Design review: a minibinder against family 4 uracil-DNA glycosylase

The target is a family 4 uracil-DNA glycosylase from Lactobacillaceae.

Target sequence: MFYTNNNKLGVRIVETYLSTDQVKLARQLVTDNDNLEGLVISAGSLDPKLVLVAEAPGAKEIETGLPFMGPSGQELNKWLDYLGIKRTEVYFAKTVFGRPFKLKAERKSDRKPTNAELKAFAPLLDAELTHFTDRLIVPVGGTALSRLLGKQATITNLHGQLITAPVQRLDPVTNKYELTQQTYQLFPLFHPSYVRRFPSKRNLAYQDLDILKQLLNP

Starting binder: MSSSSFTEEQRAERARQRKIVEKIADELAEELIREGLPGLTRKTNILVPVPFPDGTIWTIFYIPPDLQ

In silico complex, binder last:
Amino acid sequence: MFYTNNNKLGVRIVETYLSTDQVKLARQLVTDNDNLEGLVISAGSLDPKLVLVAEAPGAKEIETGLPFMGPSGQELNKWLDYLGIKRTEVYFAKTVFGRPFKLKAERKSDRKPTNAELKAFAPLLDAELTHFTDRLIVPVGGTALSRLLGKQATITNLHGQLITAPVQRLDPVTNKYELTQQTYQLFPLFHPSYVRRFPSKRNLAYQDLDILKQLLNP
Amino acid sequence: MSSSSFTEEQRAERARQRKIVEKIADELAEELIREGLPGLTRKTNILVPVPFPDGTIWTIFYIPPDLQ
């Protein structure tokens, strides 16, 4: 959702299932980690047709406060258009809420979140998912998938399949993942950056989208 | 999918909430500009949660100045 302030300060107004304390925690987690920047919380429709779980915000997303900016985001937008899903019908969750970066020749570049970062943000995603036991969860890319289903779950094996399973949640006492009591319906998709880097995978990605389209409109 | 869509009453309430949040966002934006945009950086953004009695939480998010 987008709202522009006429005093030249850009404003976004979003809805979230995160509590006030959870938003504060997300901000603190980014503040305390020198290798994360920006803050883009999970947000979107509270009555979604589907829930996307992405790895992390990218450089363009933290700069604009809008989901689906940048080349990978533009590809994902094409997929939503193909599915006939409006952006206002999606809840956008993330495994981490700050942009993971590394310095290369004094330039920032994207990196995958570390396991420690994934665990630090896990209580936020865990809490959000409790609102979506009756919604289709779409992990986008291998990191989001393995965060939900464990390291043995690979995007290569599971993409384009409807999976009914409990998901990982972090036990705060042991700092280890355990499985939820409830099950979820998941439909993993390749990460858009993978399809962009390997155009030969585009047909396979769209075959997955055809299946997803049918699941959304039975 | 066993979930239900929002009712017409729920949609109307959300529209009312949105107008309230837009007004808050405008008023706070004026204050931030007067104060020189403290705390709005690429490291962290300013996020202002606005909770409502029905459990809905709207969040106002201000874009870092170096993108404007």

Every structure and binding effect described here comes from computation, not from experiment.

Mutant 1. The binder takes p.Arg14Tyr in its first helix and p.Trp58Tyr in its second strand. The starting design, the first baseline, has no reliable placement on the target, so neither old residue has known contacts. The variant shows reduced predicted binding and is dropped. Its placement is equally uncertain, leaving the loss unexplained.

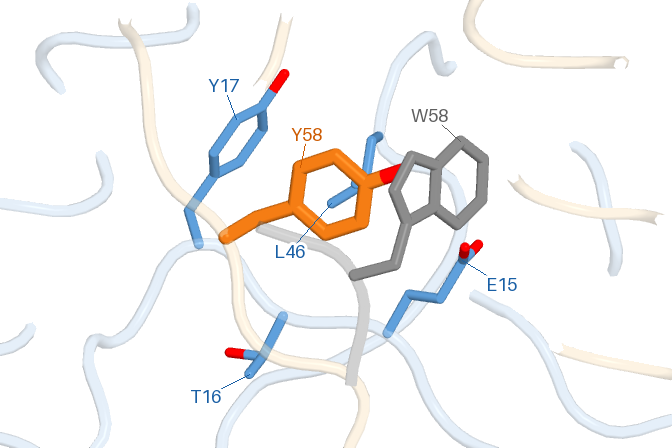
Binder change p.Trp58Tyr near target Glu15, Thr16 and Tyr17, with the old binder overlaid on the new pose, the old side chain gray, the new one orange and target residues blue. These views use one predicted model apiece and draw its polar contacts as dashes; only those that persist from model to model count as bonds in the text.

Mutant 2. The loop changes p.Lys43Thr and p.Leu67Gly also replace residues with no assignable contacts. Against the baseline, the pair likely loses on predicted binding. The model still cannot settle on a pose, and neither change can be singled out.

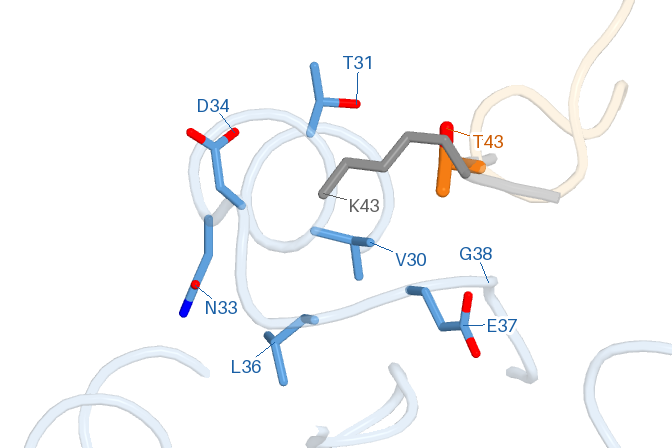
Binder change p.Lys43Thr near target Leu36, Glu37 and Gly38.

Mutant 3. Next come p.Arg42Gln in a loop and p.Trp58His in the second strand, again without known contacts. When they are introduced, the modelled complex is weaker. Its geometry remains too uncertain to suggest why, and the starting design stays the baseline.

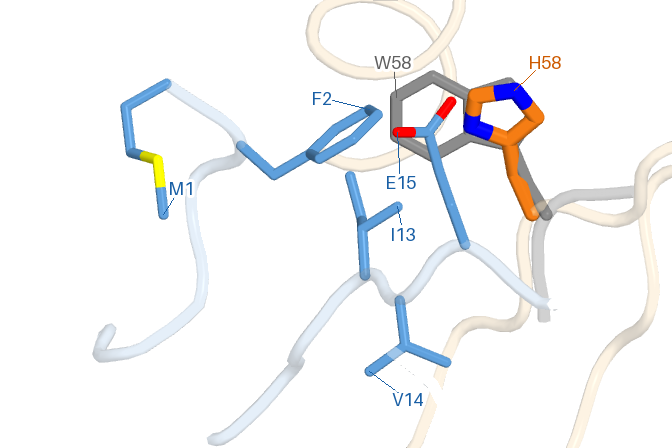
Binder change p.Trp58His near target Ile13, Val14 and Glu15.

Mutant 4. The changes p.Trp58Phe and p.Phe61Ile shrink second-strand residues whose partners are still undefined. It would seem that they leave predicted affinity higher, and both enter the baseline. A credible pose appears: binder Phe58 rests on target Ile13 and Glu15, while binder Ile61 touches target Val14 and forms a backbone hydrogen bond with target Arg12. Smaller hydrophobic side chains may let the binder and target strands pair, though the credit cannot be divided.

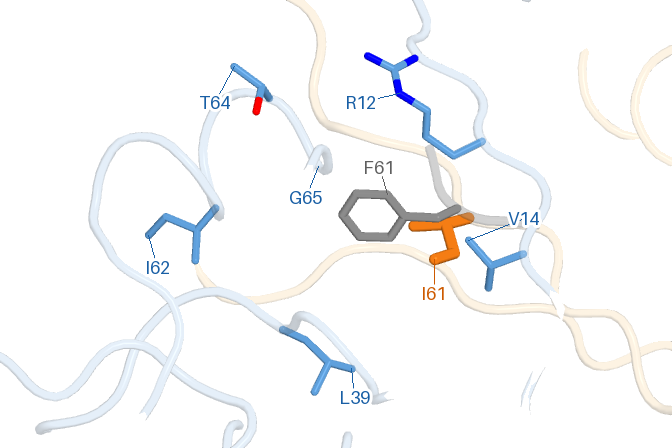
Binder change p.Phe61Ile near target Arg12, Val14 and Leu39.

Mutant 5. The change p.Arg42Lys keeps the charge of a binder loop residue that only brushes target Gly38. The variant shows essentially unchanged predicted binding and is set aside. Lys42 finds no lasting partner, so this position probably contributes little at this stage.

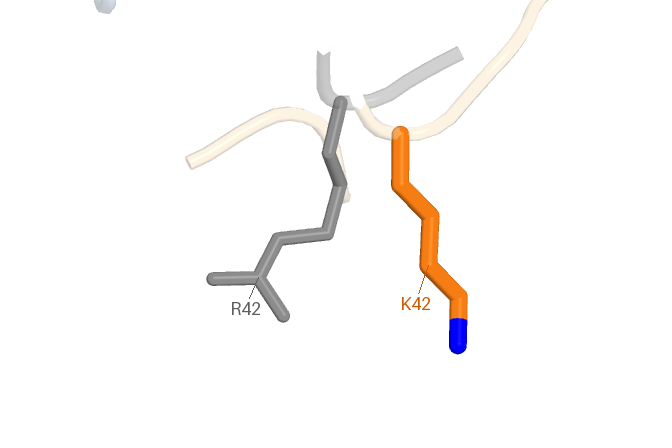
Binder change p.Arg42Lys, with no target residue near enough to draw.

Mutant 6. This mutant combines p.Ile57Val and p.Pro64Leu. In the binder's second strand, Ile57 pairs its backbone with target Thr16 and leans on target Ser19; its loop residue Pro64 has no stable contact. The pair likely beats the baseline on predicted binding and is kept. Val57 retains the backbone bond but leaves target Ser19, Leu64 gains no partner, and binder Thr44 loses target Val30. These contacts do not explain the gain.

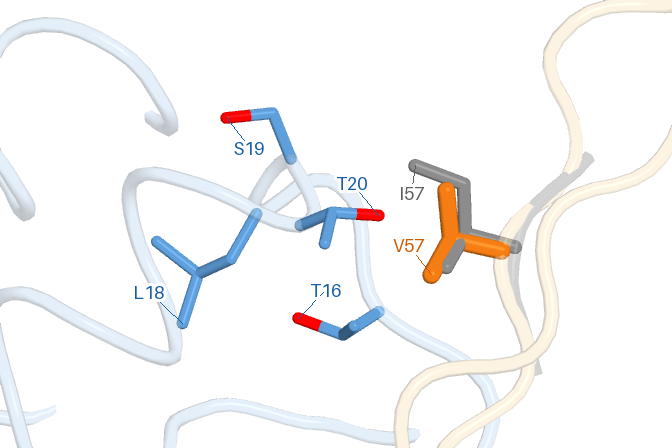
Binder change p.Ile57Val near target Thr16, Ser19 and Thr20.

Mutant 7. Here p.Lys43Thr returns alone, replacing a binder loop residue whose backbone bonds to target Gly38. The modelled complex is tighter, and the change joins the baseline. Thr43 trades that bond for packing on target Glu37 and Ile62. Binder Asn45 gains a hydrogen bond to target Arg27 and binder Pro65 reaches target Leu9, although binder Ile63 loses packing on target Arg12. The shorter side chain may seat the loop better. The loss in mutant 2 could therefore reflect the accompanying change or the different background.

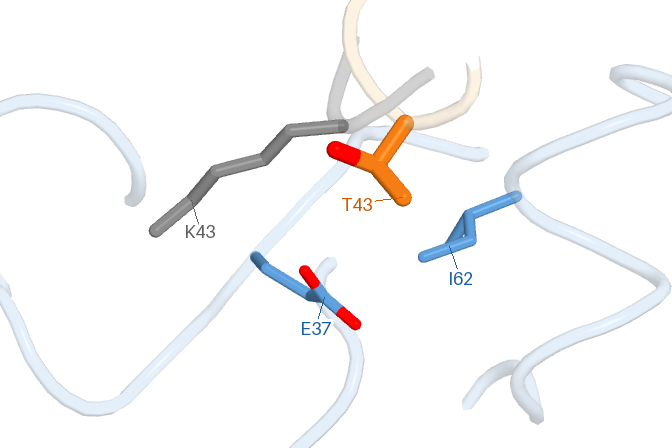
Binder change p.Lys43Thr near target Glu37 and Ile62, with the old binder overlaid on the new pose.

Mutant 8. The changes are p.Met1Thr and p.Ile61Trp. The binder's terminal Met1 touches target Leu136, and its Ile61 lies on target Arg12 and Val14, with a backbone bond to the former. It would seem that the pair leaves predicted affinity much lower, so it is dropped. Thr1 loses steady contact, Trp61 keeps target Arg12 but exchanges Val14 for Val40 and Gly65, and binder Leu47 leaves target Val23 and Ile41. The bulky ring may crowd the strand, though losing the methionine could also matter.

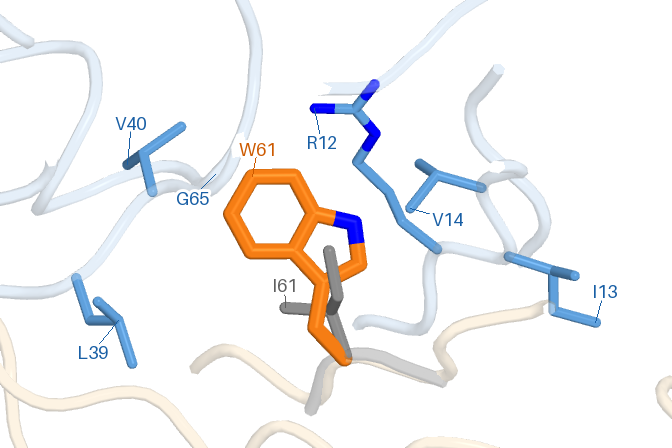
Binder change p.Ile61Trp near target Arg12, Val14, Val40 and Gly65.

Mutant 9. The changes p.Val21Gly and p.Ala25Val fall in the binder's first helix, where Val21 sits on target Ile13 and Ala25 grazes target Tyr3, Val11 and Ile13. The variant shows sharply reduced predicted binding and is discarded. The pose is no longer reliable. Glycine may remove packing and loosen the helix, while branched valine may not fit where alanine does.

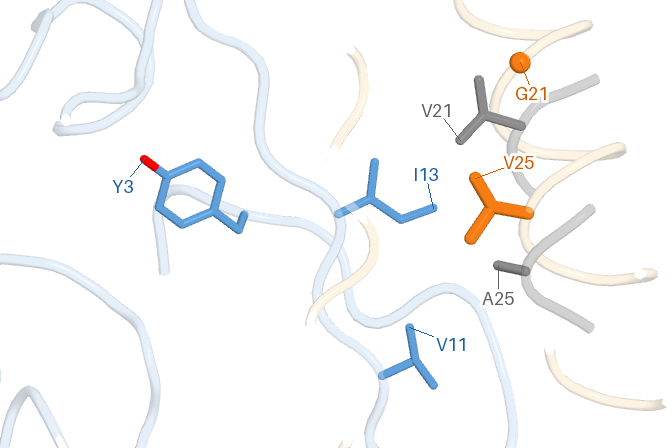
Binder changes p.Val21Gly and p.Ala25Val near target Tyr3, Val11 and Ile13.

Mutant 10. This mutant carries p.Thr59Val and p.Leu67Ser. Binder strand residue Thr59 pairs its backbone with target Val14 and touches target Ile41; binder loop residue Leu67 has no regular partner. Against the baseline, the pair likely wins on predicted binding, and both changes are kept. Val59 preserves the contacts, Ser67 stays free, and binder Pro49 loses target Val23. A methyl in place of a hydroxyl plausibly suits the nonpolar target Ile41, but neither change is tested alone.

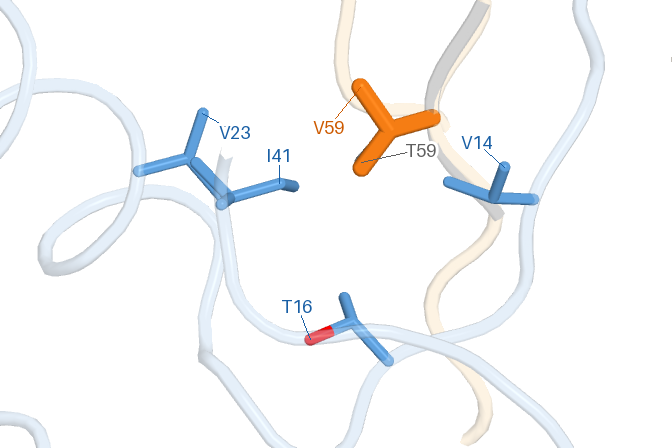
Binder change p.Thr59Val near target Val14, Val23 and Ile41.

Mutant 11. The change p.Leu47Ala trims a residue in the binder's first strand that covers target Val23, Leu39 and Ile41. The modelled complex is about as tight as before, and the baseline stands. Ala47 only skims target Arg27 and Leu39, but binder Pro49 regains target Val23 and binder Thr43 bonds to the backbone of target Gly38. These adjustments may offset the lost packing.

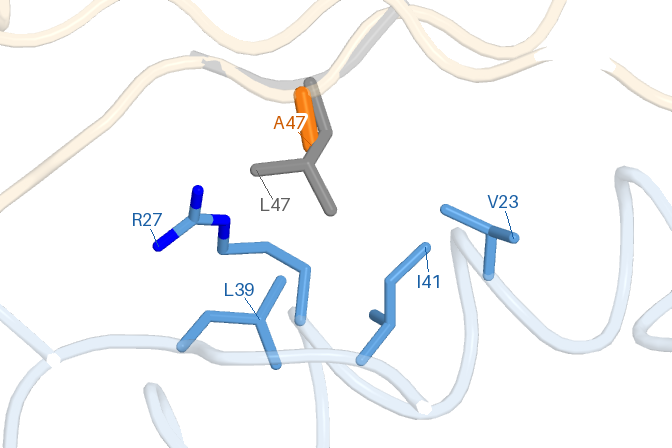
Binder change p.Leu47Ala near target Val23, Arg27, Leu39 and Ile41.

Mutant 12. The changes p.Phe58Tyr and p.Ile63Thr add hydroxyls to the second strand. Binder Phe58 lies against target Glu15; binder Ile63 touches target Gly10 and Thr64, pairing backbones with Gly10. Predicted affinity seems to stay where it was, and neither is kept. Tyr58 adds target Ile13, while Thr63 keeps the backbone bond and packs only on target Thr64. Binder Arg18 loses its bond to target Ile13, and binder Leu37 leaves target Leu9. Preserved strand pairing may explain the tolerance.

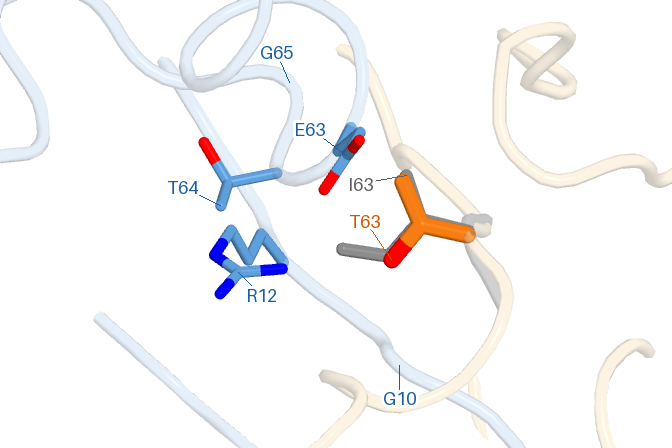
Binder change p.Ile63Thr near target Gly10, Arg12 and Thr64.

Mutant 13. The change p.Arg18Gln replaces a binder helix residue that packs against target Ile13 and hydrogen-bonds to its backbone. The variant shows roughly unchanged predicted binding and is not adopted. Gln18 makes only glancing contact with target Met1 and Ile13, suggesting that the arginine's bond is dispensable.

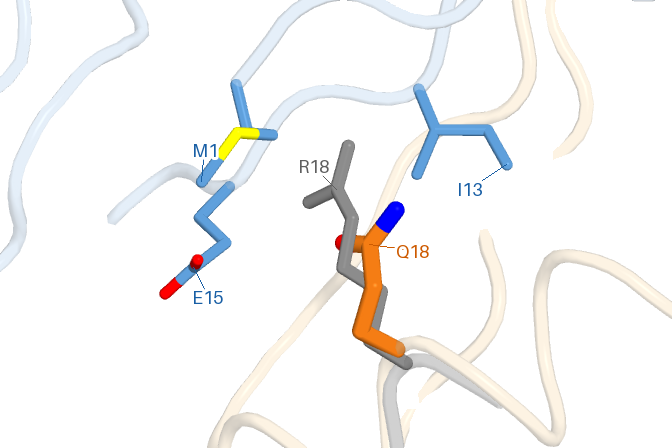
Binder change p.Arg18Gln near target Met1, Ile13 and Glu15.

Mutant 14. The changes p.Phe6Leu and p.Leu64Thr both lie in loops. Binder Phe6 packs against target Leu46 and Asp47, bonding to the latter through its backbone, while binder Leu64 just reaches target Glu63. The pair likely loses heavily to the baseline on predicted binding and is dropped. The pose moves: Leu6 scarcely meets target Asp47, and Thr64 pairs backbones with target Lys8. Binder Arg14 and Thr56 gain polar contacts, but binder Leu32, Thr43 and Leu47 lose packing on target Leu9, Glu37 and Val23, respectively. The phenyl ring may be an anchor, though either change could drive the shift.

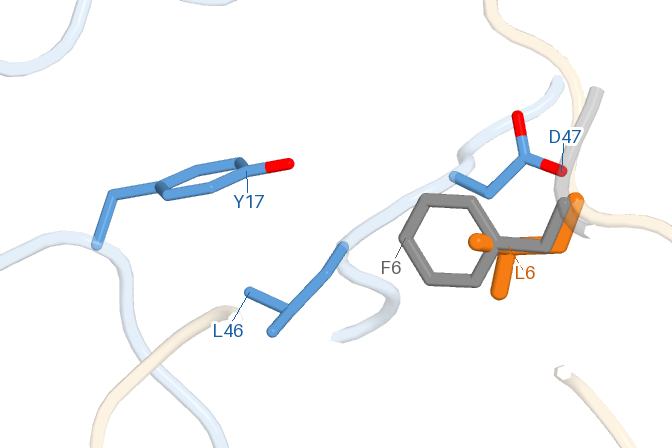
Binder change p.Phe6Leu near target Tyr17, Leu46 and Asp47.

Mutant 15. The changes are p.Ala25Ser, where the binder helix lightly meets target Tyr3, Val11 and Ile13, and p.Phe58Glu, where its strand rests on target Glu15. When they are introduced, the modelled complex is far weaker, and the baseline stands. Ser25 loses target Tyr3, and Glu58 puts a negative charge beside target Glu15. Repulsion is a plausible cause, despite a new salt bridge from binder Arg14 to that glutamate, but the serine may contribute.

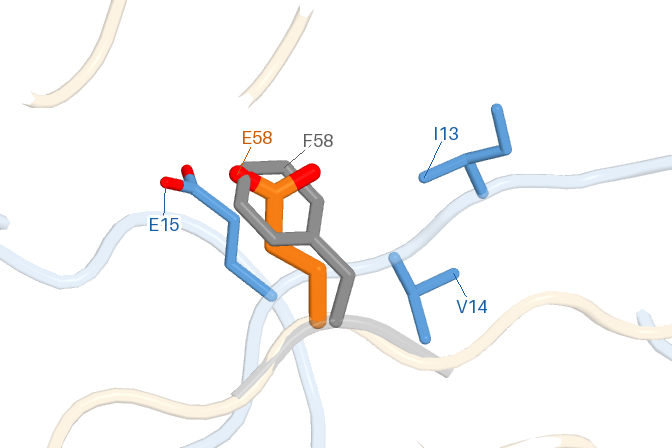
Binder change p.Phe58Glu near target Ile13, Val14 and Glu15.

The best design is mutant 10, carrying p.Lys43Thr, p.Ile57Val, p.Trp58Phe, p.Thr59Val, p.Phe61Ile, p.Pro64Leu and p.Leu67Ser. It has a confidently modelled interface and far better predicted binding than the start.

Final binder: MSSSSFTEEQRAERARQRKIVEKIADELAEELIREGLPGLTRTTNILVPVPFPDGTVFVIIYILPDSQ

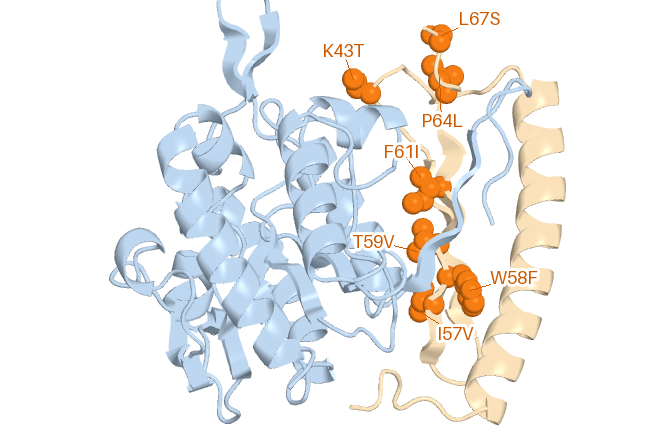
The final complex, with the target pale blue, the binder pale orange and side chains that differ from the start as orange spheres.

The predictions favor a binder strand running antiparallel to the target's Gly10–Thr16 strand, with binder Val57, Val59, Ile61 and Ile63 bonding to the backbones of target Thr16, Val14, Arg12 and Gly10. Compact, branched hydrophobic side chains suit binder positions 57, 59 and 61, and phenylalanine or probably tyrosine suits 58.

Around that strand, the favored binder covers target Ile13 with Val21, target Leu9 with Leu32, Ile33 and Leu37, and target Leu46 with aromatic Phe6. Its loop sets small Thr43 against target Glu37 and Ile62, and Asn45 bonds to target Arg27. Binder Arg42 reaches target Glu63 in the final model, but that salt bridge is untested. Binder Arg18 and Leu47 appear replaceable.

The predictions argue against an acidic side chain beside target Glu15 and, in the binder, against tryptophan at 61, glycine at 21, replacing Ala25 or removing the Phe6 ring. Each warning comes from paired changes, so the individual attributions remain inferences.